Scientist: The target is a bacterial HicB-like antitoxin domain-containing protein: MKSYNYPVTIKILYEKEAKEAPYIAYIPEFDVSSCGKTEEIAVKNVRQALEITIEEVKRKGNLEEFLQESGISVKKSLFSFPKIIIQPFPFYL

The starting nanobody, numbered sequentially rather than by an antibody scheme: EVQLVESGGGVVQPGRSLRLSCAASGFMFDSYFMHWVRQAPGKGLEWIGYILLGVYKRYNPSLKSLVTISRDDSTNTLYLQMNSLRAEDTAIYYCAKPSGLSAASKNLSFLDYWGKGTLVTVSS

The predicted pose of the binder on its target:
Amino acid sequence: MKSYNYPVTIKILYEKEAKEAPYIAYIPEFDVSSCGKTEEIAVKNVRQALEITIEEVKRKGNLEEFLQESGISVKKSLFSFPKIIIQPFPFYL
Amino acid sequence: EVQLVESGGGVVQPGRSLRLSCAASGFMFDSYFMHWVRQAPGKGLEWIGYILLGVYKRYNPSLKSLVTISRDDSTNTLYLQMNSLRAEDTAIYYCAKPSGLSAASKNLSFLDYWGKGTLVTVSS
Repeated sequence: MKSYNYPVTIKILYEKEAKEAPYIAYIPEFDVSSCGKTEEIAVKNVRQALEITIEEVKRKGNLEEFLQESGISVKKSLFSFPKIIIQPFPFYL
Repeated sequence: EVQLVESGGGVVQPGRSLRLSCAASGFMFDSYFMHWVRQAPGKGLEWIGYILLGVYKRYNPSLKSLVTISRDDSTNTLYLQMNSLRAEDTAIYYCAKPSGLSAASKNLSFLDYWGKGTLVTVSS
């Protein structure tokens, strides 16, 4: 069993009008979304969805392509991940 | 019972627009990621995009400029607007939903319920 730890981004949206699951969690690196009744549930759900997605992609033999599409470099079974920075950006509306 | 029924397919000329509909019943329509997926002749499934509620949308980047997904919760109808159609857009178009609260563009195994599909043929 191998474990790889690399950073992912989780974006949280709150939809006030949604009654059952107003918190939407999105992982842009892998294009995985979930929702939940609370922020914590949405985060748990999106992490589980990512795990299931990775396992399905591995089962189909597509793991390297999948990782490369999210910016993870794969060379001879060595993995490197992109740096993530968060910067404010002013909008003039 | 979950039912998804696509309509609006047919033969169209290249460069024209087409709107597909998906009539949904048997579930809380606004509680689930609703998807469009297509399959061109001899090809695998291609995810087009999904929508949750009226505003949270994600699209296949290669199709983003050509398609718009919308929904009408008063009629439980999902829409796919396609513009500037090309011959390569010839496919069976399906609407689909998961049983749970997640969506992944690279894992269509989340999609448990599918319509029968509607055929779109783009031909001169």

Colleague: All structures and binding effects here are computed predictions, not measurements.

Scientist: Take the binder mutations arginine 58 to lysine, leucine 101 to isoleucine and asparagine 107 to tyrosine. In CDR2, Arg58 salt-bridges target Asp31 and hydrogen-bonds to Tyr26. In CDR3, Leu101 touches target Cys35, and Asn107 meets target Thr53 and Glu56. Would binding remain the same?

Colleague: No, predicted binding decreases. The variant has no reliable pose, and no single mutation can be blamed.

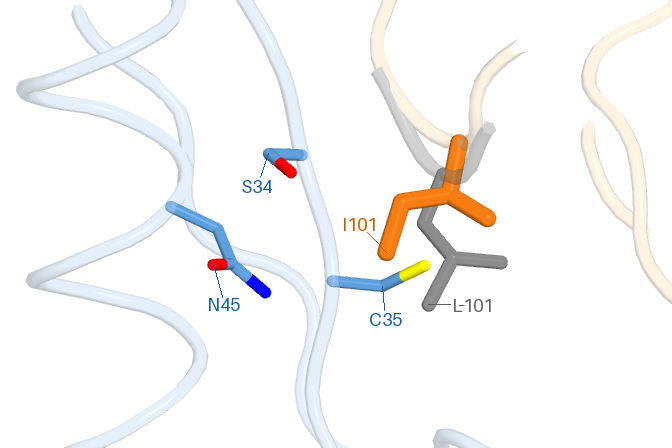
Leucine 101 to isoleucine near target Cys35, with the old side chain gray, the new orange and target residues blue. These views use one predicted model apiece and draw its polar contacts as dashes; the discussion ignores those that don't recur across predictions.

Scientist: CDR3's Ser105 hydrogen-bonds to target Asp31 through backbone and side chain. Should we expect serine 105 to tyrosine to improve the binder?

Colleague: No, expect a decline. Its placement is uncertain, but a ring may not fit where the small hydroxyl does.

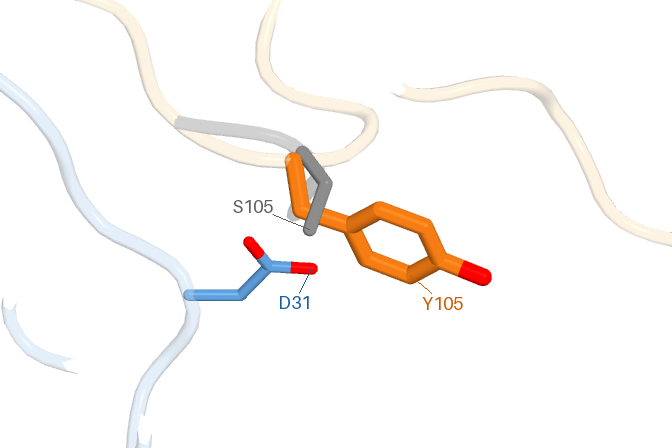
Serine 105 to tyrosine beside target Asp31.

Scientist: Does arginine 58 to tyrosine, at the contact with target Tyr26 and Asp31, improve recognition?

Colleague: No, predicted recognition worsens. No dependable pose emerges, though neutral tyrosine cannot supply the salt bridge.

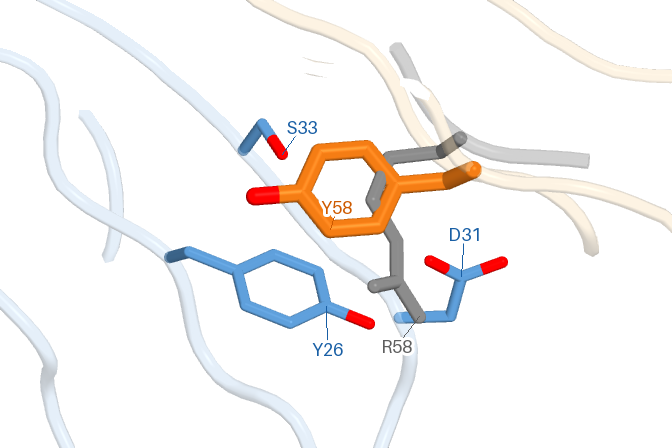
Arginine 58 to tyrosine near target Tyr26, Asp31 and Ser33.

Scientist: CDR1's Phe33 rests against target Ser33 and Ser34, and CDR2's Tyr56 contacts target Leu13, Ile24 and Ser33. Is phenylalanine 33 to asparagine, with tyrosine 56 to glutamate and arginine 58 to asparagine, a gain-of-binding variant?

Colleague: No, it loses much predicted binding and cannot be placed reliably. Losing both rings and the positive charge probably leaves the target's strands poorly matched.

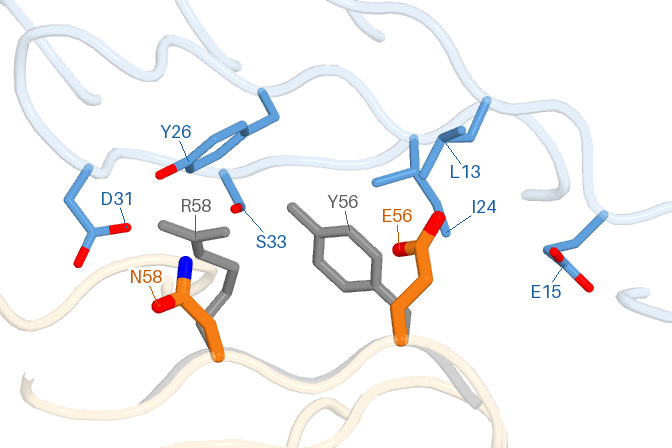
Tyrosine 56 to glutamate and arginine 58 to asparagine, overlaid on the earlier pose near target Ile24 and Asp31.

Scientist: Is arginine 58 to serine predicted to strengthen or weaken binding?

Colleague: To weaken it greatly. The pose is unresolved, but serine is uncharged and probably too short to reach target Tyr26 and Asp31.

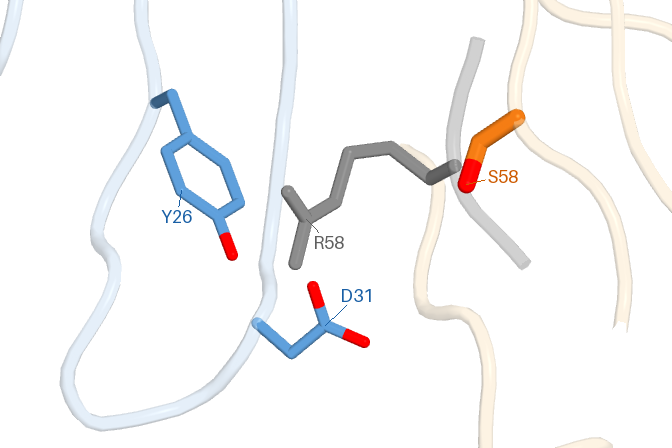
Arginine 58 to serine near target Tyr26 and Asp31.

Scientist: CDR3's Ala104 lies against target Val32. Does alanine 104 to tyrosine hurt binding?

Colleague: Yes, predicted binding suffers. Without a trustworthy pose, crowding is only a guess. The starting design remains the current lead.

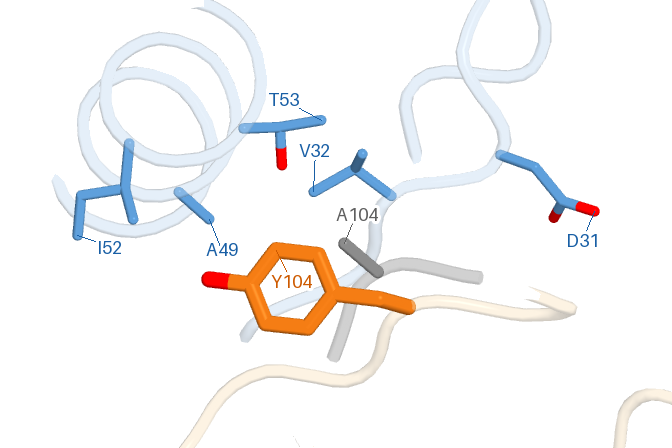
Alanine 104 to tyrosine near target Val32, Ala49 and Ile52.

Scientist: CDR2's Leu53 touches target Glu15 and Ala18, Leu101 pairs backbones with target Cys35, and CDR3's Ser109 grazes target Glu56. With leucine 53 to glycine, leucine 101 to asparagine and serine 109 to arginine, would binding remain the same?

Colleague: No, predicted binding increases greatly, making this the current lead. Arg109 lies against target Ile52 and salt-bridges Glu56, while Gly53 and Asn101 make little contact. Binder Asp30 and Ser31 now reach target Lys19 and Glu20, though some CDR3 strand contacts disappear. Charge pairing and extra room beside the target loop may both contribute.

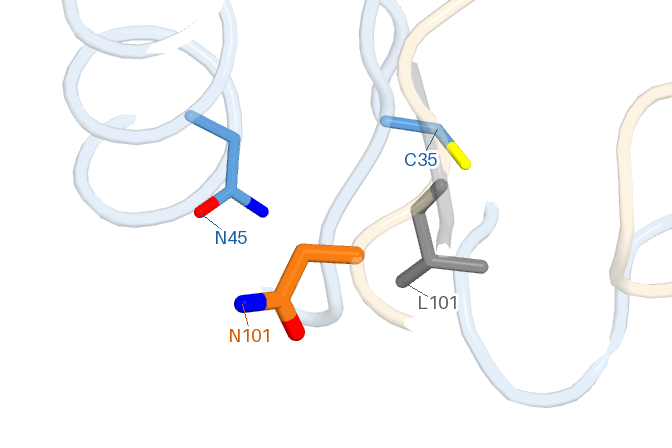
Leucine 101 to asparagine near target Cys35 and Asn45.

Scientist: In that design, Tyr56 still hydrogen-bonds to target Ser33. Does combining glycine 53 to methionine, tyrosine 56 to phenylalanine and arginine 109 to glutamate improve recognition?

Colleague: No, modelled recognition worsens. Met53 touches target Glu15, Ala18 and Ile24. Binder Phe56 keeps its packing without the hydrogen bond, and Glu109 sits near target Glu56. Repulsion is plausible but not isolated.

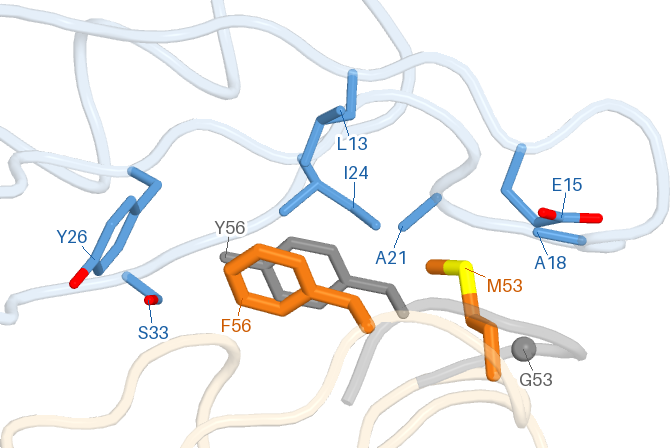
Tyrosine 56 to phenylalanine and glycine 53 to methionine near target Glu15, Ile24 and Ser33.

Scientist: The current lead's Arg58 still holds target Tyr26 and Asp31. Should arginine 58 to tyrosine count as gaining binding here?

Colleague: No, the predicted loss is large, with no reliable pose. The other changes apparently cannot replace arginine's contacts.

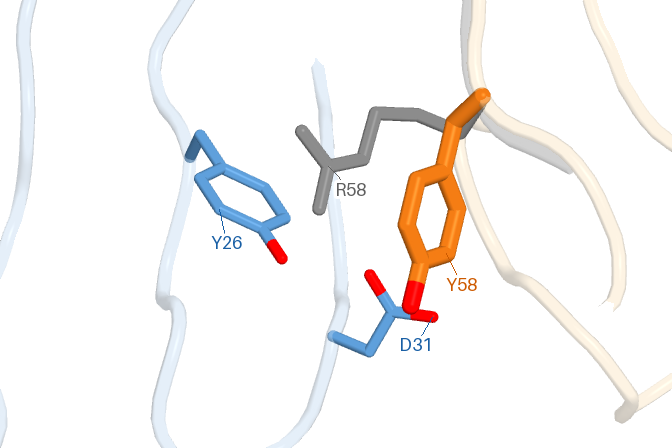
Arginine 58 to tyrosine, overlaid on the earlier pose near target Tyr26 and Asp31.

Scientist: Is arginine 58 to tryptophan predicted to strengthen or weaken binding?

Colleague: To weaken it sharply. The geometry is uncertain, but bulk seems no substitute for charge.

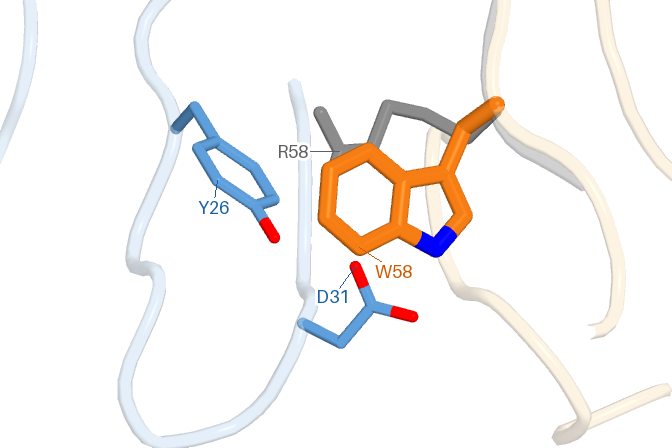
Arginine 58 to tryptophan, overlaid on the earlier pose near target Tyr26 and Asp31.

Scientist: Binder Asn101 only brushes target Asn45. Does asparagine 101 to leucine, the starting residue, hurt binding?

Colleague: No, it is predicted to help, and this becomes the current lead. Leu101 again nestles against target Cys35 and bonds to its backbone. Binder Ala103 and Ser105 regain backbone bonds to target Ser33 and Asp31, although Arg58 loses its hydrogen bond to target Tyr26. Leucine probably settles CDR3 along the strand.

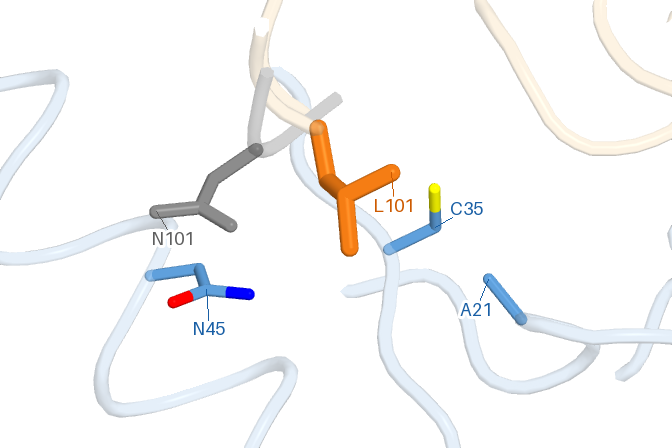
Asparagine 101 to leucine near target Ala21, Cys35 and Asn45.

Scientist: CDR1's Ser31 hydrogen-bonds to the backbone of target Lys19 and Glu20. If serine 31 to arginine were the only difference, would binding remain the same?

Colleague: No, predicted binding decreases. Arg31 touches target Glu20 but loses those bonds, suggesting that a small hydroxyl suits this loop better than an opposite charge.

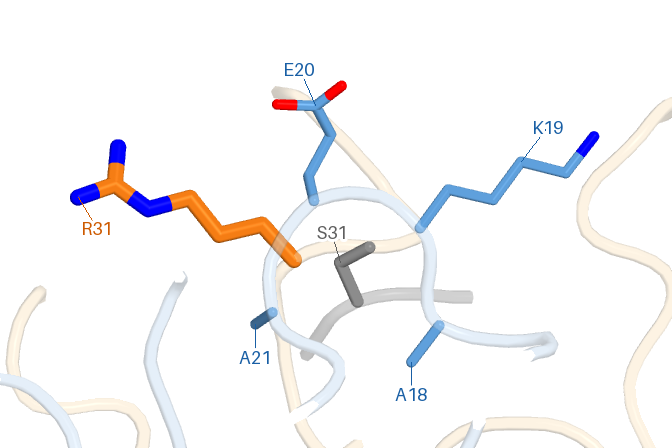
Serine 31 to arginine near target Lys19 and Glu20.

Scientist: Binder Tyr56 and Ala103 bond to target Ser33, and Arg58 pairs with target Asp31. Should we expect improvement from tyrosine 56 to tryptophan, arginine 58 to methionine and alanine 103 to isoleucine?

Colleague: No, expect a steep decline. Trp56 contacts target Leu13, Ile24 and Tyr26, and Ile103 meets target Ala49, but Met58 hardly engages. The lost salt bridge and shifted CDR3 backbone pairing may outweigh that packing.

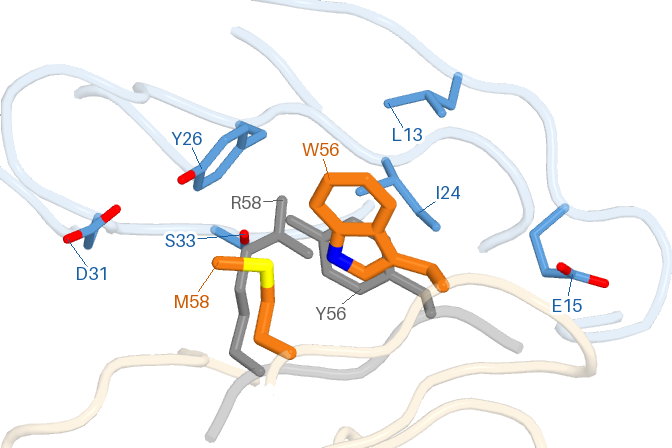
Tyrosine 56 to tryptophan and arginine 58 to methionine near target Ile24, Tyr26 and Asp31.

Scientist: Binder Phe33 covers target Ser33 through Cys35, a strand that binder Tyr56 and Leu101 also hold. Do phenylalanine 33 to leucine, tyrosine 56 to methionine and leucine 101 to tyrosine together improve recognition?

Colleague: No, predicted recognition is far worse. Leu33 scarcely reaches target Ser33, Met56 touches target Ile24 and Tyr26, and Tyr101 meets target Ala21 and Cys35 without the backbone bond. Together they probably loosen the grip on the strand.

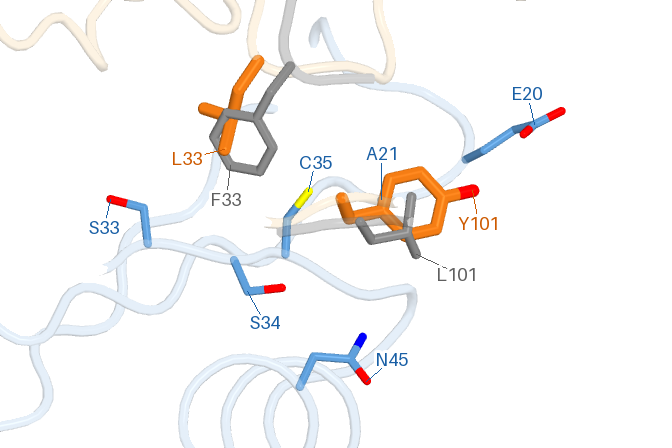
Leucine 101 to tyrosine and phenylalanine 33 to leucine near target Ala21, Ser33 and Cys35.

Scientist: CDR2's Leu52 contacts target Ala18, Ile24 and Cys35, while binder Ser102 and Ser105 hydrogen-bond to target Ser34 and Asp31. Is leucine 52 to glycine, with serine 102 to glutamine and serine 105 to arginine, a gain-of-binding variant?

Colleague: No, computed binding falls heavily, with no credible pose. Lost nonpolar packing and crowding along the strand are both possible.

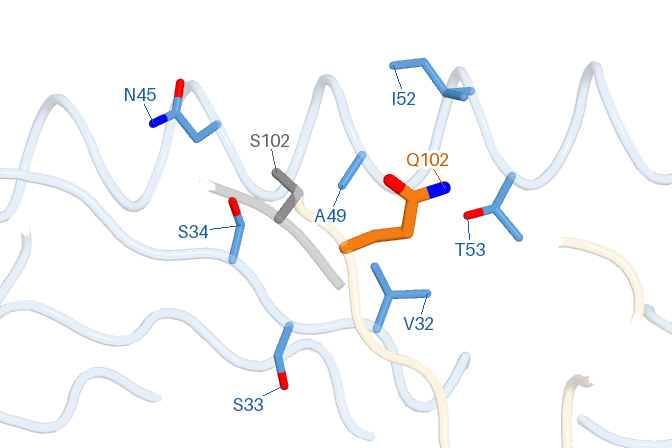
Serine 102 to glutamine near target Ser34, Asn45 and Ala49.

Scientist: Binder Tyr56 leans on target Ile24 and bonds to Ser33. Is tyrosine 56 to isoleucine predicted to strengthen or weaken binding?

Colleague: To weaken it greatly. Ile56 touches target Glu15 instead, suggesting that tyrosine's reach and hydroxyl matter.

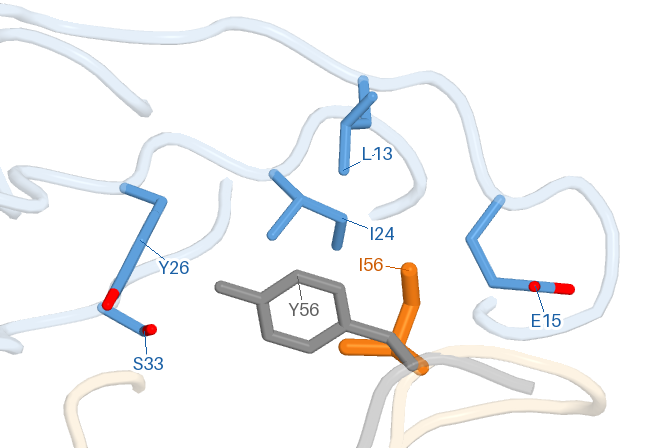
Tyrosine 56 to isoleucine near target Glu15, Ile24 and Ser33.

Scientist: Binder Leu52 and Leu101 both touch target Cys35, and Ser105 holds target Asp31. Does combining leucine 52 to asparagine, leucine 101 to isoleucine and serine 105 to tyrosine hurt binding?

Colleague: Yes, predicted binding drops sharply. No reliable contacts explain it, though Tyr105 is also unfavorable alone in the starting design.

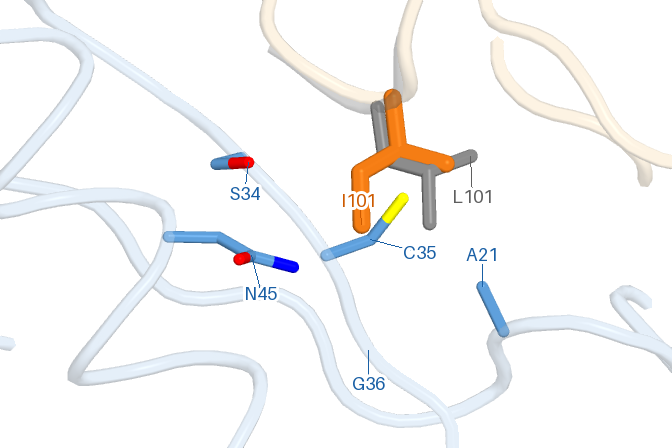
Leucine 101 to isoleucine near target Ala21, Ser34 and Cys35.

Scientist: Which design ranks best overall?

Colleague: The one carrying leucine 53 to glycine and serine 109 to arginine: EVQLVESGGGVVQPGRSLRLSCAASGFMFDSYFMHWVRQAPGKGLEWIGYILGGVYKRYNPSLKSLVTISRDDSTNTLYLQMNSLRAEDTAIYYCAKPSGLSAASKNLRFLDYWGKGTLVTVSS

Its predicted binding is far better than the start's, with moderate confidence in the interface. No variant separates the two mutations' contributions.

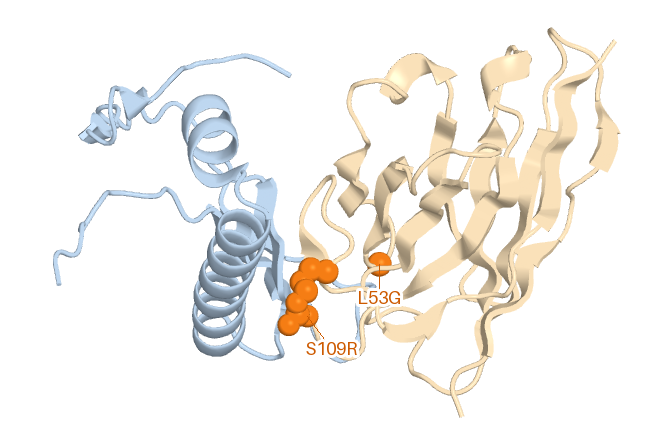
The whole complex, target pale blue and binder pale orange, with side chains differing from the start as orange spheres.

Scientist: What does this target want from a binder?

Colleague: The predictions favor a CDR3 that pairs backbones with the target strand from Asp31 to Cys35, using leucine at 101 and small residues from 102 to 105. In CDR2, they favor positively charged Arg58 against target Tyr26 and Asp31, and Tyr56's ring and hydroxyl against target Ile24 and Ser33. Binder Ser31 suits the target loop's backbone.

Support for nonpolar Phe33 and Leu52, tiny Gly53 and positive Arg109 on the binder comes only from combined mutations. The predictions disfavor replacing binder Arg58 or Tyr56, adding bulk at 31, 104 or 105 and, less certainly, placing a negative charge beside target Glu56.